A binder for this site on RFX6, a DNA-binding protein from Acari (mites and ticks), faces a mixed chemical problem. The target presents oily and aromatic side chains, which favour burial, beside charged and polar groups, which need partners if they are to give up water. The binder, a 64-residue miniprotein with two helices, has to accommodate both.

Target sequence, possibly a single domain: MPIYFFEFLYQRLESNYELKEGICLPRCLLYQHYLDYTRKNSCKAIGAAAFGKLVRQKFPKITTRRLGTRGQSKYHYYGVGIRKTSIYFADEKQIQNQNKIQNSNTLLISDK

Starting binder: SPEDEERSRRITILVLRLRIIRKIVERLRKEGSKRAKRIARILERIAREKNMEAYILLKQMPPQ

Predicted structure:
């Protein structure tokens, strides 16, 4: 484990994400962004469960919602969005478009 | 819960301390003297311990 591992993880979360009312992001999307970073920097990644605990620790006000079609729903963080200054900012619009298409094609949306 | 809030506060403090240590080590290693390198190694050991402490605390937090 790198010496400054948690300081860098915190910095990454601070620089890419912010509290944003009305926005849902898939939990796996944030983990994919993290894996992209670890791959590009040749460092080992923590598991999705530990990463999720870090996200909740950093953003304690967010909640979890399960969104999507039957059999293909995914857990989302509600209340967190991608900063305009993030290299991942375009993904927020893409996710919102996907959610519109899925909602028009499905009758099942759960909120936890 | 008060335990989760205290644990979260402790993690935050550890991260802030790691940030300070990292900046000091960077200055010492840029200086590059034998004494500066020795002090940097001591600080890196302390940082490694604080990083592990933060990881242990995180593992104790409830699942998502």
């Amino acid at each position: 484990m790198p010496i400054y591992f948690f300081e860098f993880l915190y910095q990454r979360l601070e620089s890419n994400y912010e509290l944003k009312e009305g926005i849902c992001l898939p939990r796996c999307l944030l983990y994919q962004h993290y894996l992209d970073y670890t791959r590009k920097n040749s460092c080992k990644a923590i598991g999705a469960a530990a990463f999720g605990k870090l996200v909740r620790q950093k953003f304690p006000k967010i909640t979890t919602r399960r969104l999507g079609t039957r059999g293909q729903s995914k857990y989302h963080y509600y209340g967190v969005g991608i900063r305009k200054t993030s290299i991942y900012f375009a993904d927020e619009k893409q996710i919102q478009n996907q959610n519109k298409i899925q909602n028009s094609n499905t009758l099942l949306i759960s909120d936890k | 819960s008060p335990e989760d809030e205290e644990r979260s506060r402790r993690i935050t403090i550890l991260v802030l301390r790691l940030r300070i240590i990292r900046k000091i080590v960077e200055r010492l290693r840029k200086e590059g003297s034998k004494r500066a390198k020795r002090i940097a190694r001591i600080l890196e050991r302390i940082a490694r311990e604080k990083n592990m402490e933060a990881y242990i605390l995180l593992k104790q937090m409830p699942p998502q």

All structures here are computed, so every effect on binding is a prediction, not a measurement. Each round mutates the best design so far and is compared with it. Mutations are dropped unless said to be kept.

## Round 1

Up, down or flat: how do V15S and P62E together affect binding?

Prediction: Down. Binder V15, in the first helix, lies against target F6, E7 and Y10; serine reaches only Y10. Tail position 62 grazes target K53 either way. Lost nonpolar contact is the likelier cause, outweighing a new hydrogen bond from binder T12 to target Y10.

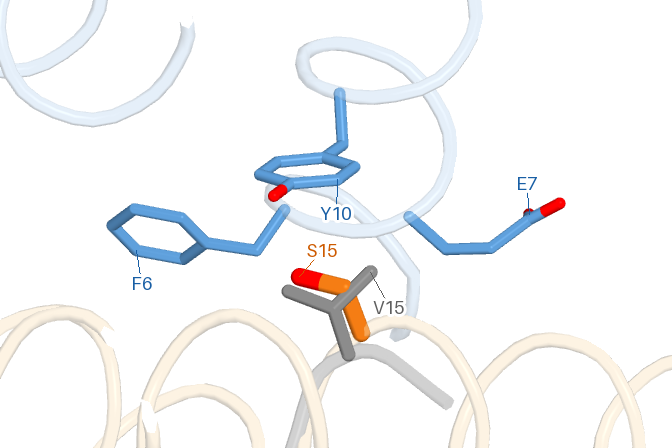
V15S beside target F6, E7 and Y10, with the old side chain gray, the new one orange and target residues blue. Throughout, dashed lines are the polar contacts of just the one model drawn; a bond that most other predictions lack is treated as absent in the text.

## Round 2

Would N51W be a step backward for this binder?

Prediction: Yes, binding worsens greatly. Binder N51, in the second helix, hydrogen-bonds to the backbone of target P2, F5 and F6. Tryptophan touches target I3 and F6 but makes none of these bonds, suggesting that this spot needs a small amide.

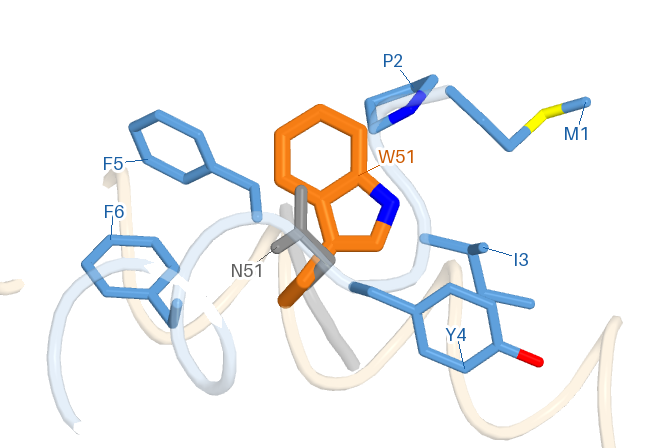
N51W with target residues M1 through F6.

## Round 3

Is it true that L58N would leave binding unaffected?

Prediction: No, binding would drop sharply. Binder L58, in the second helix, nestles among target F6, K53 and L54. Asparagine retains only F6, and its polar amide probably suits this greasy patch poorly.

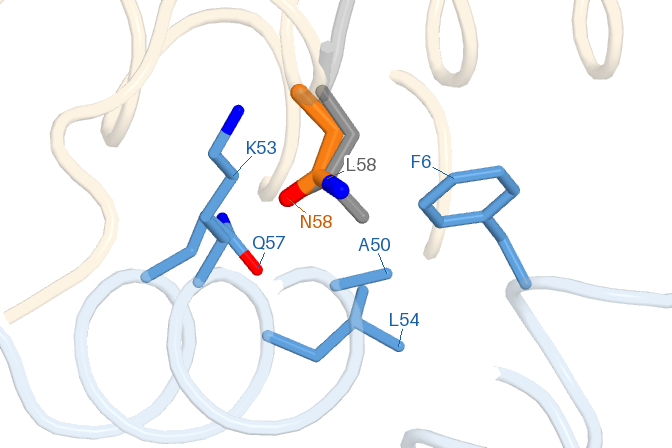
L58N with target F6, K53 and L54.

## Round 4

Does pairing R17L with M61L favour binding or disfavour it?

Prediction: Favours it. Binder position 17 has no lasting target contact either way. In the tail, L61 preserves methionine's backbone hydrogen bond to target K53 and contact with Q57. Binder T12 gains a bond to target Y10 while I11 loses touch with it. These shifts do not clearly explain the gain. Both mutations are kept.

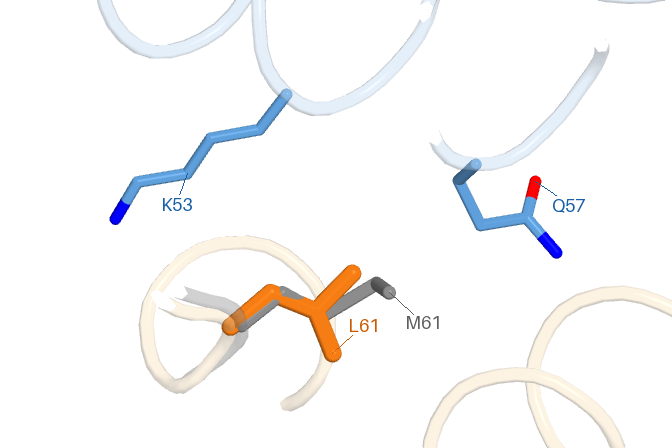
M61L with target K53 and Q57.

## Round 5

Does M52A make this a weaker binder?

Prediction: No, binding is about the same. Neither side chain at this second-helix position engages the target consistently, so trimming it probably costs little. M52 stays.

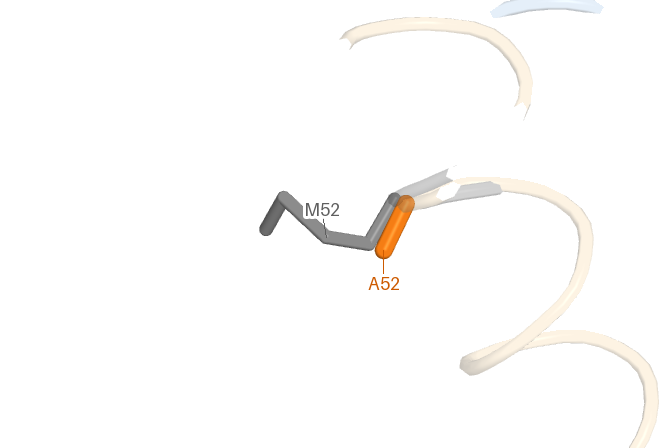
M52A, with no target residue near enough to draw.

## Round 6

Up, down or flat: what do A47F and R48Q do to binding?

Prediction: Down. In the binder's second helix, A47 touches target Y4 and R48 touches I3. Phenylalanine meets target F5 instead, and glutamine only brushes P2. Binder N51 also loses its bond to the target P2 backbone, so the pair seems to disturb the fit around the target's N-terminus.

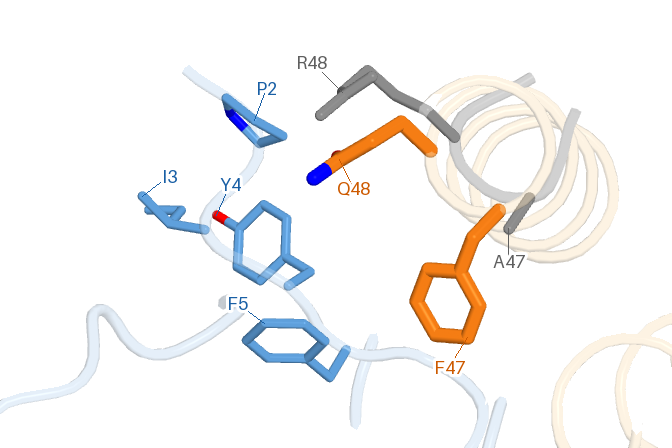
A47F and R48Q with target P2, I3, Y4 and F5.

## Round 7

Would Y55G be a step backward?

Prediction: No, a step forward. Binder Y55, in the second helix, rests on target M1 and F6, whereas glycine hardly reaches F6. Other contacts vanish too, so the contacts do not explain the gain. Y55G is kept.

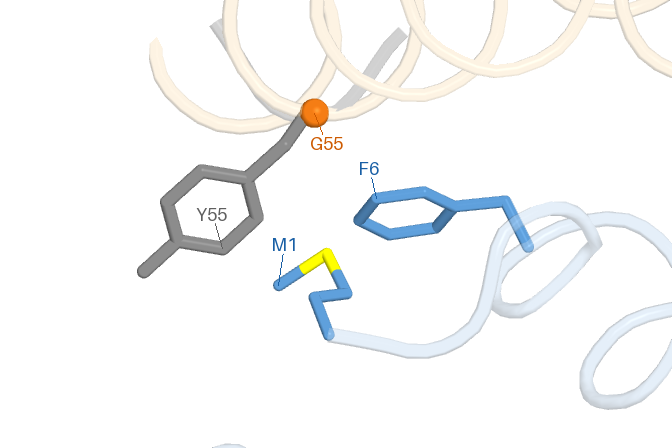
Y55G with target M1 and F6.

## Round 8

Would L18I, R19H, V25A and A54N together leave binding unaffected?

Prediction: No, binding would drop steeply, with no reliable placement of the binder. Beforehand, binder L18 contacts target Y4 and E7, V25 skims Y4, A54 touches F6, and R19 forms salt bridges with E7 and E14. Shorter, mostly neutral histidine is unlikely to replace those bridges, but any of the four could contribute.

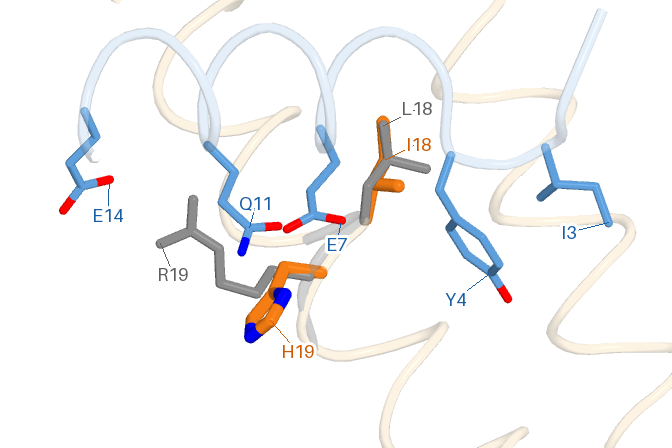
R19H and L18I laid onto the earlier design's pose, near target Y4, E7 and E14.

## Round 9

Do L18Y and Q64W favour binding or disfavour it?

Prediction: They disfavour it strongly, and the binder's position becomes uncertain. Binder Q64, the last residue, had lain against target R27, G52 and R56 and hydrogen-bonded to Y77. A large ring there, or in L18's place beside target Y4 and E7, may not fit.

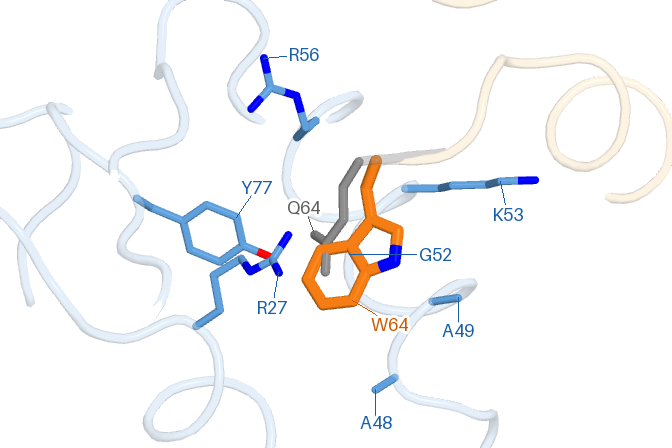
Q64W with target R27, G52, R56 and Y77.

## Round 10

Do R22Y and L58I make this a weaker binder?

Prediction: Yes, much weaker. Binder R22, in the first helix, lies along target Y4 and F8 and forms a salt bridge with E7. Tyrosine holds the aromatic contacts but lacks the charge. At binder position 58, isoleucine keeps target L54 and trades K53 for F6. The lost bridge is a plausible cause, though not isolated.

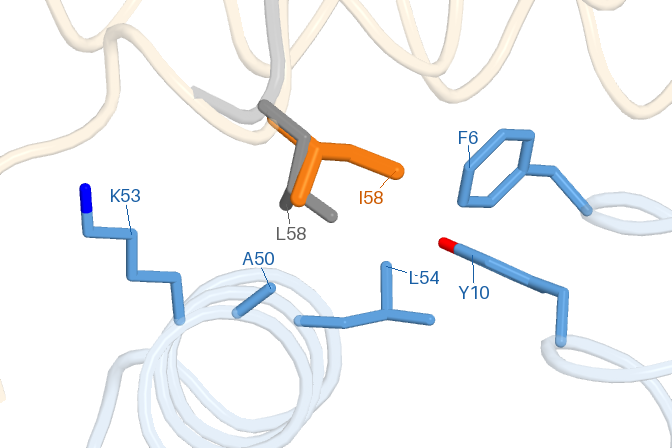
L58I with target F6, K53 and L54.

## Round 11

Up, down or flat: where do L18K, I21T, R22K and P63N take binding?

Prediction: Far down, with no dependable complex. Binder I21 had only slight contact with target Y4, and P63 with K53 and R56. Lysine puts charge where binder L18 met target Y4, and at 22 it keeps the charge but loses arginine's flat, stackable tip. Either might matter.

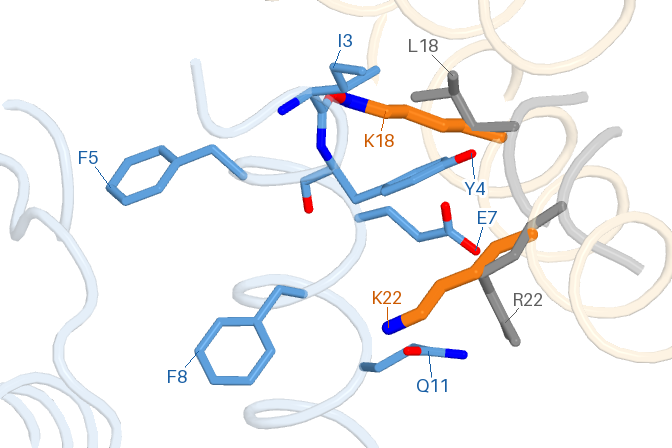
R22K and L18K with target Y4, E7 and F8.

## Round 12

Would R22L with E44Q be a step backward?

Prediction: Yes, a large one. Leucine gives up target Y4, F8 and the E7 salt bridge, touching F5 instead. Binder E44, in the second helix, had leaned on target I3; glutamine merely brushes M1, P2 and F5. Binder R48 and N51 also lose I3, suggesting a broader misfit.

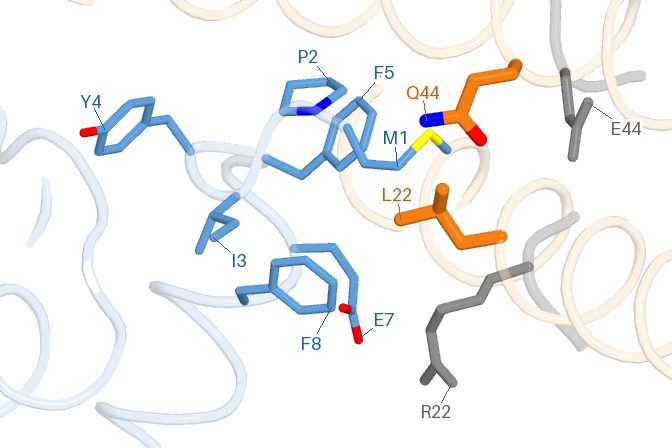
R22L and E44Q with target I3, Y4, F5, E7 and F8.

## Round 13

Is it true that V15K and V25L would leave binding unaffected?

Prediction: No, binding would fall sharply, and the model cannot settle the binder's placement. Binder V25 is marginal, just reaching target Y4, while V15 sits against E7 and Y10. Burying lysine's charge there may be costly despite the nearby acid.

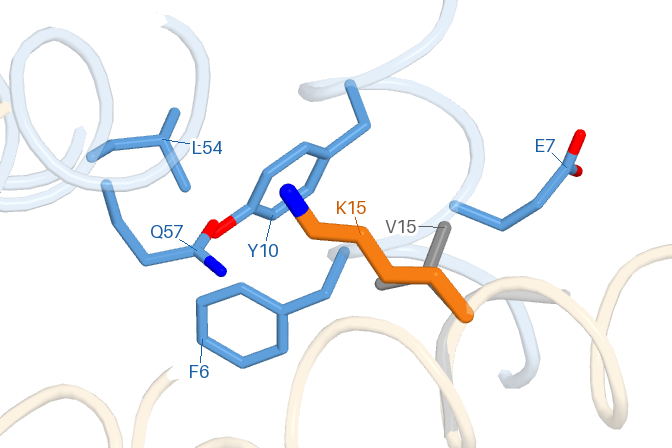
V15K laid onto the earlier design's pose, near target F6, E7 and Y10.

## Round 14

Does combining I11T, A47G, G55K and L61W favour binding or disfavour it?

Prediction: Disfavours it heavily; no trustworthy arrangement emerges. The first two shrink binder side chains that touched target Y10 and Q57 (I11) and Y4 (A47). The others add bulk near target F6 (G55K) and K53 and Q57 (L61W). Their effects cannot be separated.

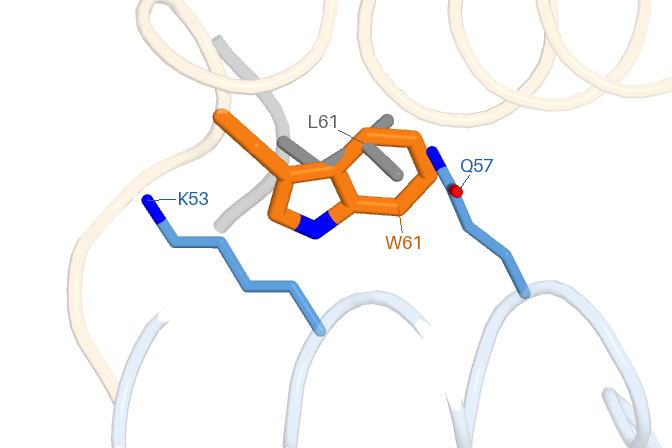
L61W with target K53 and Q57.

## Round 15

Does L61Y make this a weaker binder?

Prediction: Yes, weaker. Tyrosine retains the backbone bond to target K53 and contact with Q57, and adds contact with K53 and R56. However, binder Q64 loses its hydrogen bond to target Y77, so the ring may nudge the tail out of place.

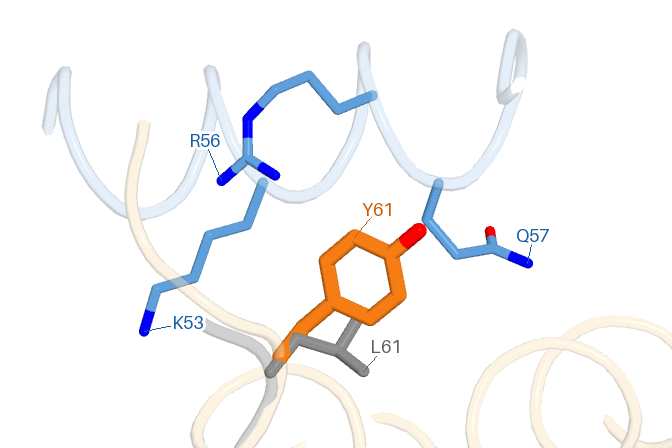
L61Y with target K53, R56 and Q57.

## Round 16

Up, down or flat: how do T12S, V15I, K37L and K59A affect binding?

Prediction: Up. Binder I15 reaches target F6 as well as valine's partners, E7 and Y10. Binder S12 preserves threonine's hydrogen bond to target Q57, A59 preserves the backbone bond to K53, and position 37 stays off the interface. Fuller nonpolar packing at 15 may help, but shares the credit with the other three. All four are kept.

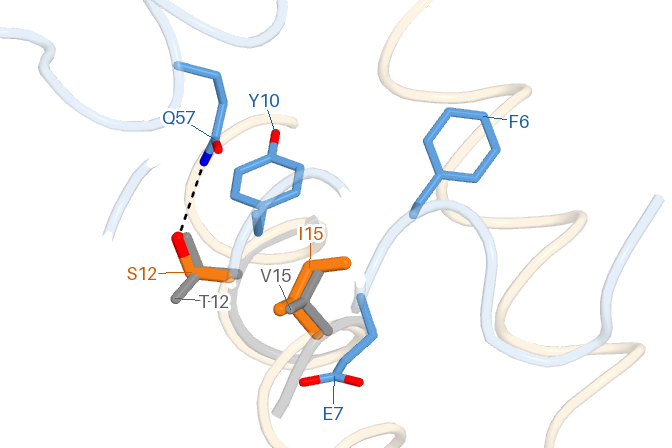
V15I and T12S with target F6, E7, Y10 and Q57.

## Round 17

Would S12N, L16F, L18A and I42R be a step backward?

Prediction: Yes, binding worsens greatly. Binder position 12 switches its hydrogen bond from target Q57 to Y10, and alanine at 18 nearly loses target E7. Binder positions 16 and 42 make no stable target contact. Binder R19 also loses its salt bridge to target E7, so weaker engagement of that acid may contribute.

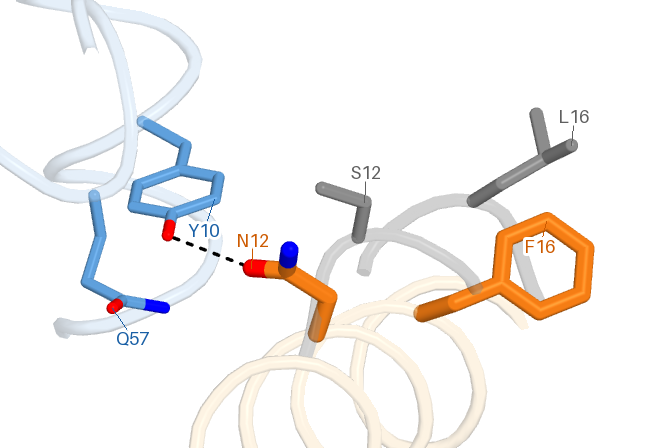
S12N and L16F with target Y10 and Q57.

## What this target wants

The best design overall comes from round 16 and carries T12S, V15I, R17L, K37L, Y55G, K59A and M61L. It is predicted to bind far better than the start, with a confidently modelled interface.

Final binder: SPEDEERSRRISILILLLRIIRKIVERLRKEGSKRALRIARILERIAREKNMEAGILLAQLPPQ

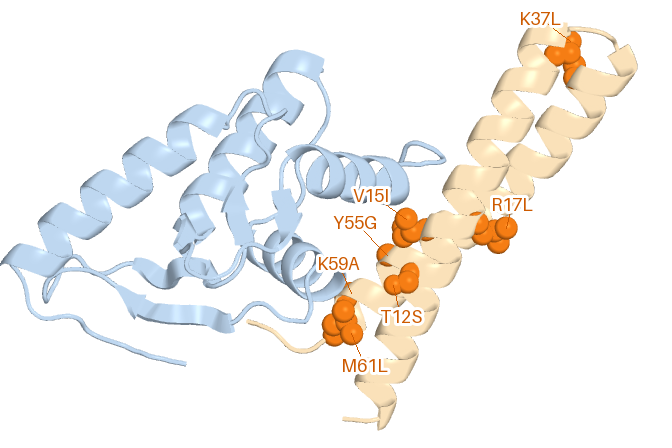
The final complex, with the target pale blue, the binder pale orange and side chains that differ from the start as orange spheres.

The predictions favour aliphatic side chains around target F6: isoleucine at binder position 15 and leucine at 58. They favour asparagine at 51 to bond with the target's N-terminal backbone, with binder E44, A47 and R48 fitting against target I3 and Y4. Around target E7 they favour binder L18, R19 and R22, with the arginines supplying salt bridges, although these positions were only changed alongside others.

Binder S8 and S12 offer small hydroxyl side chains to target Q57. The binder's tail bonds through its backbone to target K53 and R56, and through Q64 to Y77. Glycine is preferred to tyrosine at binder position 55.

The predictions argue against polar residues at binder positions 15 and 58, large rings at 51 and 61, and giving up either arginine. Extra contact alone does not guarantee better predicted binding, especially when it costs a hydrogen bond.